# Shaping a minibinder for RIM1

The surface in question belongs to RIM1, a mitochondrial single-stranded DNA-binding protein from leotiomyceta. It is built from β-strands and loops, and mixes hydrophobic side chains with polar and charged ones.

Target sequence: MSFFTRQMATKVPKLSTTARAFSTSRPSQLARITVIGRLGADAESSETAKGNAMIKYVIGSNSGTKENPETSWFRVVSFPKTDASKEYLSSLPKGTLVYVEGDVSMQSYQDNEGIKRTGINIVQSKLEVLKRNSPKEEE

Starting binder, 77 residues: GDDDDYDDDFVIFMREGNGNRVIYIYLNSKDYPGIIEITSKSKEELKKLLKQLMESFKFDGNKKISEIIKILLKLLQ

Here is the predicted structure of the unmutated complex.
């Protein structure tokens, strides 16, 4: 068993946790991401080429220091299996605080200079709303 | 002390077993912690995936994550 811990570029590595939590018995793809963040815009409803429901949203996760704040953006796609899940996901407004787990999906695209790039999407496997942002609801 | 610049930015934890290598990158964001879990069957496949992730995160504007992956690649030499 090998442990790599790094606190700073010049610091000696240290082991900070004992982890039993990663019991993914069947990793289907290359990587998974778990992130907490806020929707950067209202969730967007669309369809796949085959006509199946697809919901897309972007999560902002704040990082960096007070002096140099940064936001990391994560594109997420979801393929809800039921109409209820579709409606729930489609209703998520900008600013909703969510916990998301998903698999990394890498897709080719061409950038503005015509160069082929590989983009990253999170294919949602789990979403939990931690705090709703419902600006017009009174009840 | 004046160690705000030395807050833990990330911790990398690697486990091998049952023919798989699992790497956990724990992002120590002050407001929104995150975990990136990477599973691979070989060191060569892991390096290939990490290079793809590093470049893709960089172009997506996730420079901090891209730099962490770059450091991990150096450690896997």
């Amino acid at each position: 068993m090998s442990f790599f811990t790094r606190q700073m570029a010049t610091k000696v590595p240290k082991l900070s946790t004992t982890a039993r939590a990663f019991s993914t018995s069947r990793p289907s793809q290359l990587a998974r991401i778990t992130v907490i963040g806020r929707l950067g815009a209202d969730a967007e409803s669309s369809e796949t080429a085959k006509g199946n429901a697809m919901i897309k949203y972007v999560i902002g996760s704040n990082s960096g220091t007070k002096e140099n704040p940064e936001t990391s953006w994560f594109r997420v796609v979801s393929f809800p299996k039921t109409d209820a899940s579709k409606e729930y996901l489609s209703s998520l407004p900008k600013g909703t605080l969510v916990y998301v787990e998903g698999d990394v999906s890498m897709q080719s695209y061409q950038d503005n200079e015509g160069i082929k790039r590989t983009g990253i999407n999170i294919v949602q496997s789990k979403l939990e709303v931690l705090k709703r942002n419902s600006p017009k609801e009174e009840e | 002390g004046d160690d705000d610049d030395y807050d833990d930015d990330f911790v990398i934890f690697m486990r091998e077993g049952n023919g798989n290598r699992v790497i956990y990158i724990y992002l120590n964001s002050k407001d929104y912690p995150g975990i990136i879990e990477i599973t691979s069957k070989s060191k060569e496949e892991l390096k290939k995936l990490l290079k793809q992730l590093m470049e893709s995160f960089k172009f997506d504007g996730n420079k901090k994550i891209s730099e962490i992956i770059k450091i991990l690649l150096k450690l896997l030499q």

All structures and outcomes here are computed by a model, and none has been checked by experiment.

## L49R

Does L49R tend to improve or spoil binding?

Result: It is predicted to spoil it. The mutation puts a charge in place of Leu49 in the binder's first helix. Neither version can be placed reliably on the target, so contacts offer no explanation.

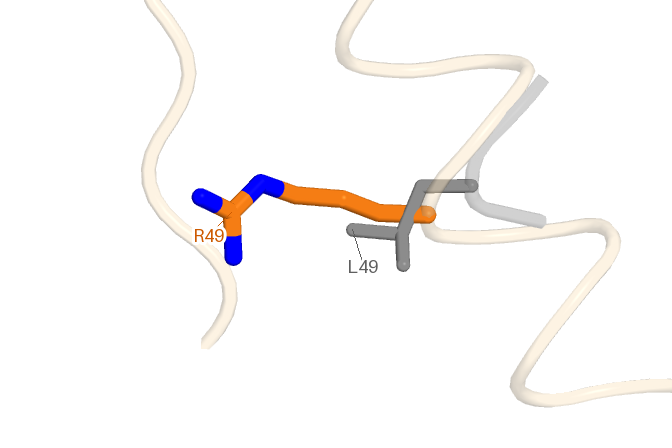
L49R, with no target residue near enough to draw; close-ups show the old side chain in gray, the new in orange and target residues in blue. The close-ups each come from a single predicted structure, whose polar contacts are dashed; the text follows the consensus of the predictions, so the two can differ.

## I12Y

With I12Y, is binding tightened or loosened?

Result: Seemingly neither, in the model. With isoleucine or tyrosine at this spot in its first strand, the binder finds no definite position. We keep the starting design.

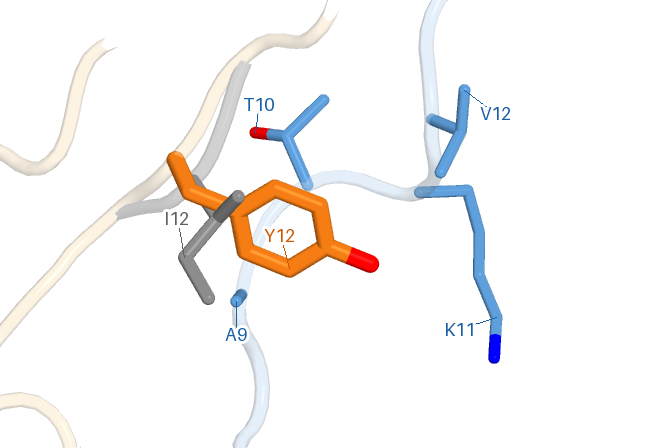
I12Y, with target Ala9, Thr10, Lys11 and Val12.

## F13S

In which direction does F13S push binding?

Result: Upward, by prediction. The binder now settles on the target, although Ser13, in its first strand, only grazes target Phe4. So faint a contact does not explain the gain. This candidate becomes the best design so far.

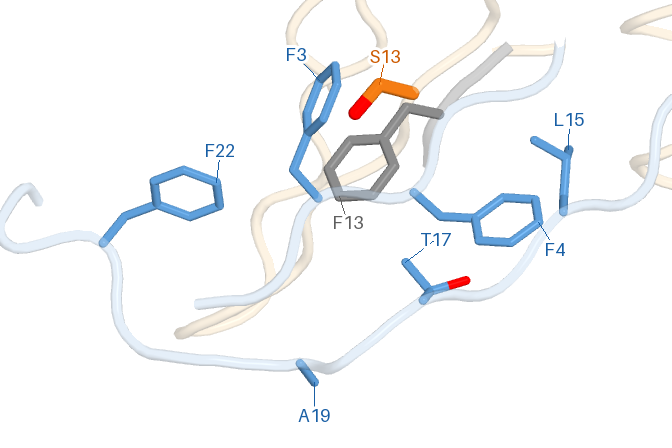
F13S, with target residues including Phe4, Leu15 and Phe22.

## D7Y and E16D

What is your view: do D7Y and E16D make the binder stick better?

Result: No, predicted binding is worse. Binder Asp7, in a loop, brushes target Gly64 and Lys66, while Glu16, in the first strand, brushes target Thr18, Arg20 and Phe22. The mutant's placement is uncertain. Removing or shortening acidic side chains near basic ones may cost some attraction, but neither mutation is tested alone.

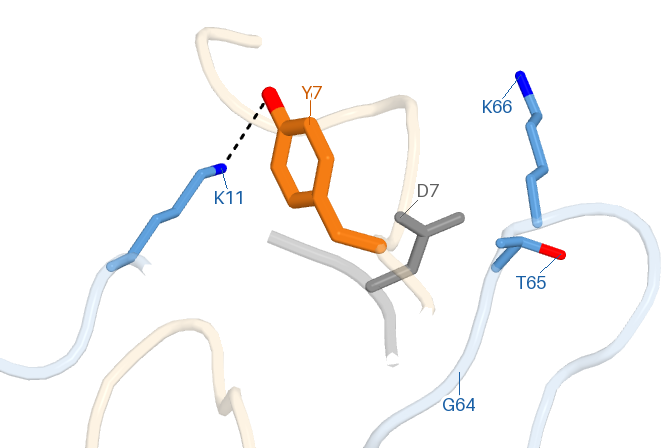
D7Y, with target Lys11, Gly64, Thr65 and Lys66.

## L49M

What should we expect of L49M, relative to the best design so far?

Result: Binding is expected to be impaired. Binder Leu49 lightly touches target Gln29, Ala31 and Met106, and with methionine no clear arrangement emerges. Since arginine also fares worse, leucine's branched, hydrophobic shape may suit this helix position.

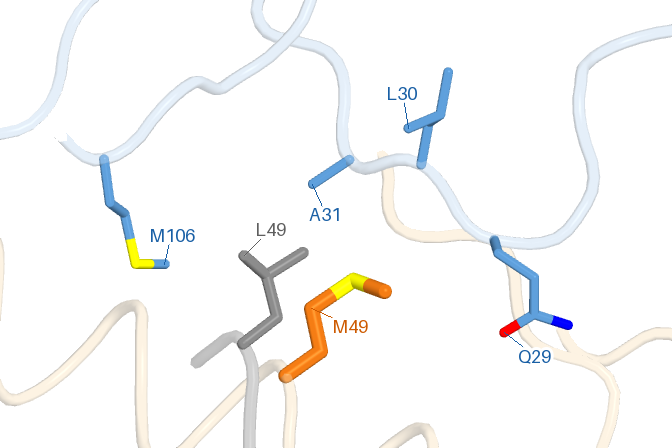
L49M, with target Gln29, Leu30, Ala31 and Met106.

## D31F and I65N

How do D31F and I65N alter the interaction?

Result: The modelled interaction is greatly diminished, and the binder loses its defined position. Beforehand, its loop residue Asp31 has no lasting target contact, whereas Ile65, in its second helix, rests against target Phe74. Polar asparagine is plausibly a poor partner for that ring, though either mutation could be responsible.

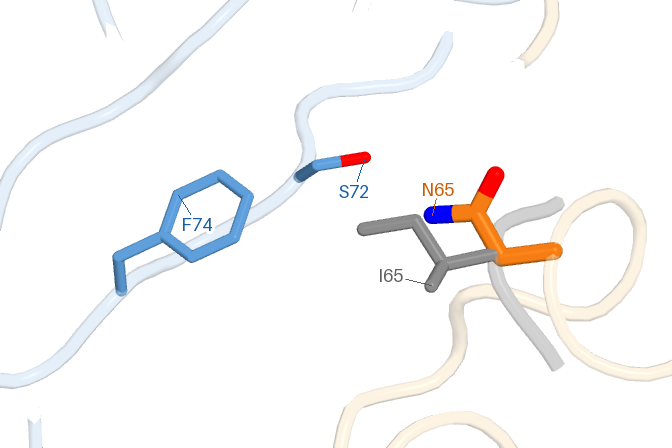
I65N, with target Ser72 and Phe74.

## S29E and L75I

Would you say S29E and L75I improve or spoil binding?

Result: They spoil it, according to the prediction. Binder Ser29, in the second strand, just reaches target Asn62, and Leu75, in the second helix, has no regular target partner. The candidate cannot be placed with confidence, and these sparse contacts leave the cause open.

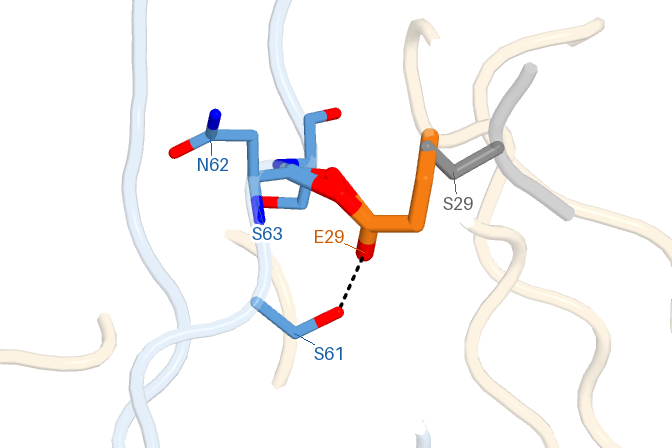
S29E, with target Ser61, Asn62 and Ser63.

## D9T and S56V

Do D9T and S56V tighten or loosen binding?

Result: They loosen it greatly, by the look of the model. Binder Asp9, in the first strand, only skims target Met8. Ser56, in the first helix, hydrogen-bonds to the backbone of target Thr118 and lies against Ile120. The mutant has no dependable placement. Valine lacks the hydroxyl and adds a branch that may crowd this spot, but D9T could contribute too.

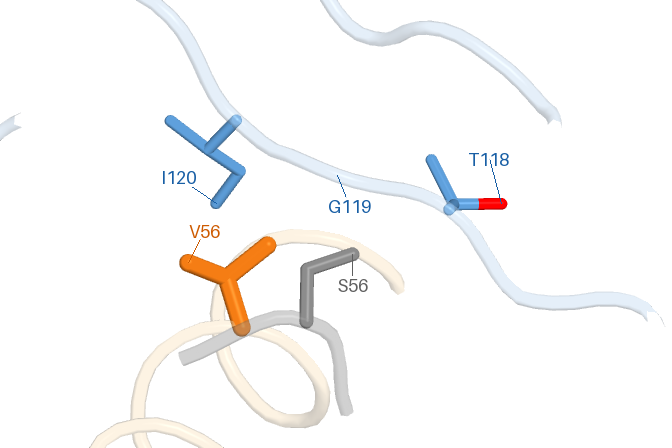
S56V, with target Thr118, Gly119 and Ile120.

## I38Q

Which way does I38Q push binding?

Result: Sharply downward, as computed. Ile38, in the binder's third strand, makes only glancing contact with target Leu30 and Ala31, yet glutamine leaves the complex ill-defined. Perhaps the hydrophobic isoleucine supports the binder's own fold.

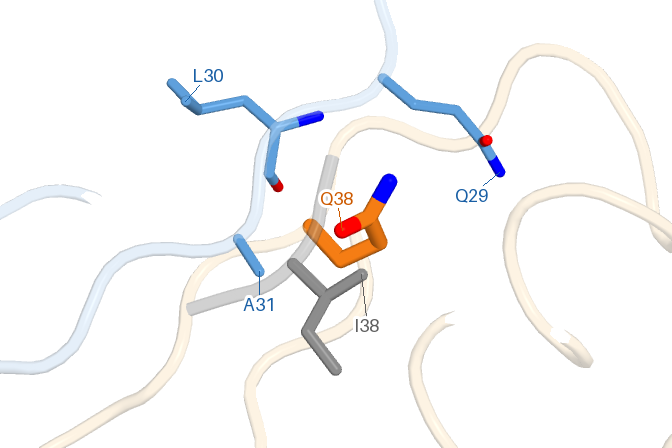
I38Q, with target Gln29, Leu30 and Ala31.

## G34V

Does G34V make the binder stick better?

Result: Yes, predicted binding improves. Gly34, in the binder's third strand, scarcely meets target Thr34 and Val35, whereas valine packs against target Phe74. The binder shifts, bringing its Ser29 against target Ser63. Valine favors strands and offers the ring a hydrophobic surface, and both properties may help. G34V is carried forward alongside F13S.

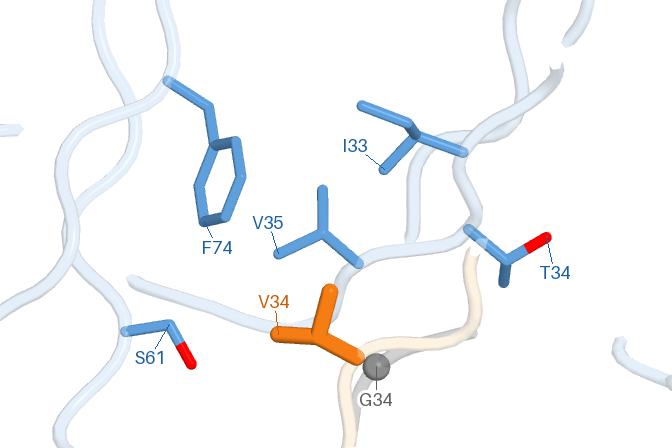
G34V, with target Ile33, Thr34, Val35, Ser61 and Phe74.

## D2P

How is D2P expected to compare with the best design so far?

Result: Predicted binding is comparable. Neither aspartate nor proline in this binder loop holds on to the target. The binder moves and its Ser29 leaves target Ser63, at no apparent cost. D2P is not kept.

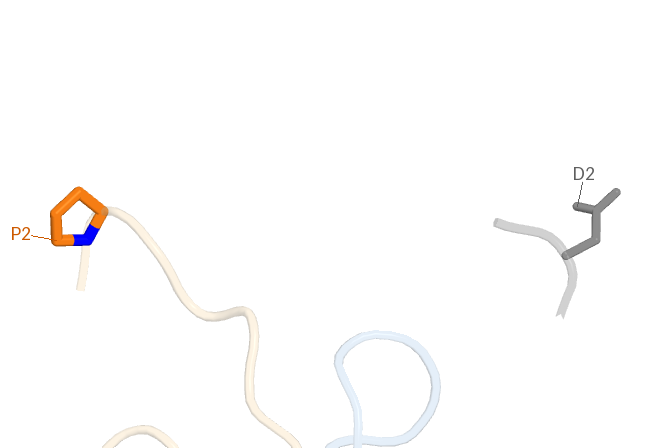
D2P, with no target residue close enough to show.

## F59N

What does F59N do to the interaction?

Result: The modelled interaction is enhanced. Phe59, in the binder's first helix, leans on target Arg117. Asparagine keeps that contact and adds hydrogen bonds to Arg117 and the backbone of target Thr118, suggesting that an amide suits this polar spot. As the binder shifts, its Ser56 gains packing with target Thr118 and Gly119, and its Asp60 with Gly119. We keep F59N.

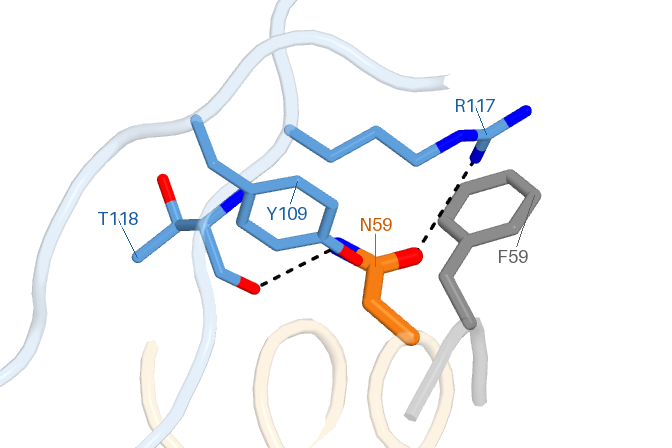
F59N, with target Tyr109, Arg117 and Thr118.

## N28E

Does N28E tend to help or harm binding?

Result: It is predicted to harm it. Neither side chain at this position in the binder's second strand steadily touches the target. A shift brings binder Lys41 against target Ser28, but that does not account for the decline.

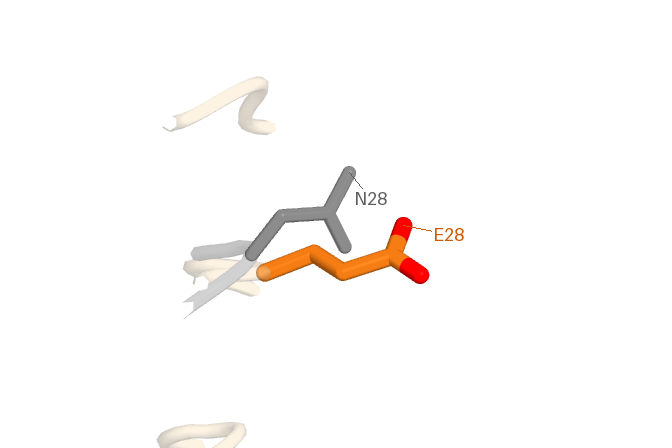
N28E, with no target residue within drawing range.

## L53E and I65V

With L53E and I65V, is binding tighter or looser?

Result: Much looser, the model suggests. Binder Leu53, in the first helix, sits against target Met106, and binder Ile65 against target Phe74. After mutation, no reliable complex emerges. Charging one hydrophobic contact and trimming the other could both hurt, and we cannot separate the effects.

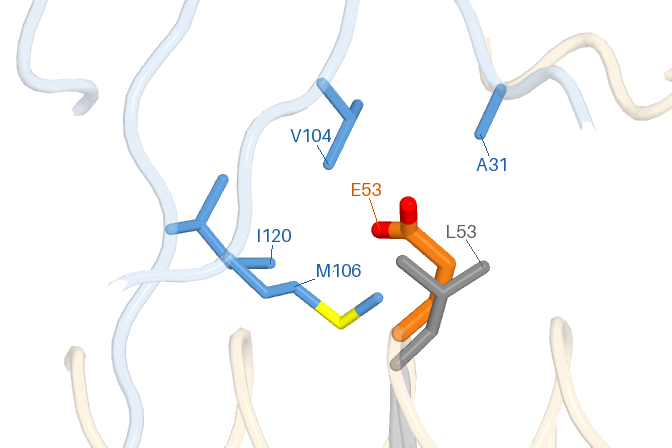
L53E, with target Ala31, Val104, Met106 and Ile120.

## I35S and S56R

In which direction do I35S and S56R move binding?

Result: Far downward, by prediction. Binder Ile35 shares a backbone hydrogen bond with target Thr34, and binder Ser56 nestles among target Met106, Thr118, Gly119 and Ile120. The mutant has no settled position. Arginine may be too large for that niche, and serine may support the third strand less well than isoleucine.

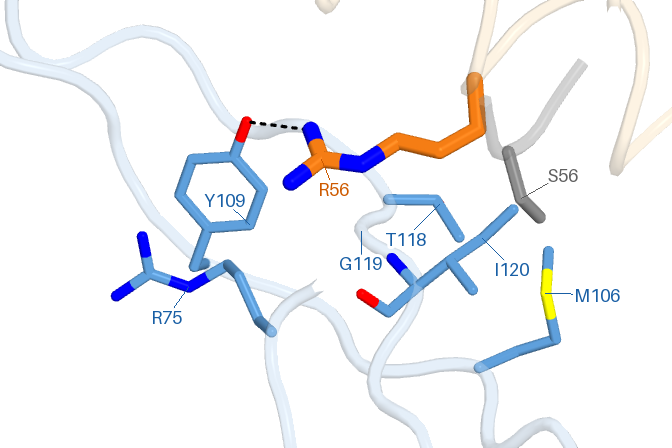
S56R, with target residues including Arg75, Met106, Thr118 and Ile120.

## P33T and S56A

Do you think P33T and S56A make the binder stick better?

Result: Yes, computed binding improves. Binder Pro33 only brushes target Thr34, Val35 and Ile36. Threonine, which has the backbone NH that proline lacks, forms a backbone hydrogen bond with that Ile36. Binder Ala56 retains serine's four packing partners, and alanine generally favors helices.

The binder shifts, so that its Asp31 packs against and hydrogen-bonds to target Ser61, while its Tyr32 trades target Ile36 and Leu97 for Ser72. Both mutations are kept, and neither can take sole credit.

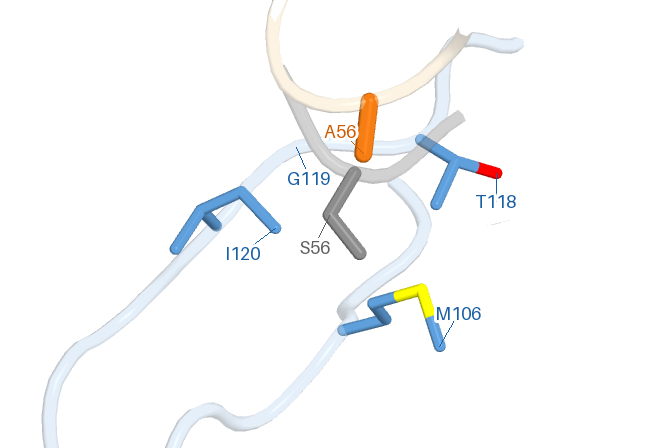
S56A, with target Met106, Thr118, Gly119 and Ile120.

## F13S, P33T, G34V, S56A and F59N together

The best design overall carries these five mutations. It is predicted to bind far better than the start, with a confidently modelled interface.

Final sequence: GDDDDYDDDFVISMREGNGNRVIYIYLNSKDYTVIIEITSKSKEELKKLLKQLMEAFKNDGNKKISEIIKILLKLLQ

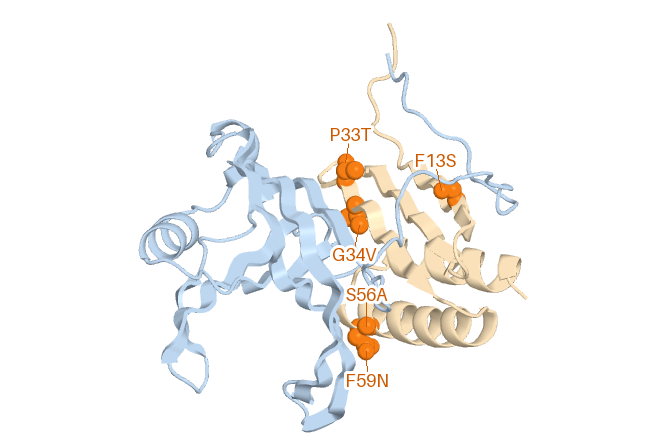
The final complex, with the target in pale blue, the binder in pale orange and the mutated side chains as orange spheres.

## What does RIM1 want from a binder?

The predictions favor strand pairing, with the backbones of binder Thr33, Ile35 and Glu37 bonded to target Ile36, Thr34 and Arg32, respectively. They also favor hydrophobic cover for two patches. Binder Tyr32, Val34 and Ile65 gather on target Phe74, while binder Leu53, Ala56 and Phe57 cover target Met106 and Ile120. Binder position 56 appears to need a small side chain.

Polar partners complete the modelled interface. Binder Asn59 hydrogen-bonds to the backbone of target Thr118, binder Asp31 to target Ser61, and binder Asn62 to target Ser72. Binder Asp60 and Lys64 form salt bridges with target Arg75 and Glu70, respectively.

The predictions argue against glycine at binder position 34. Less certainly, because those mutations come in pairs, they disfavor proline at 33, bulk at 56 and polar side chains at 35, 53 or 65. They also favor keeping binder Ser13, Ile38 and Leu49, a reminder that a residue can matter while hardly touching the target.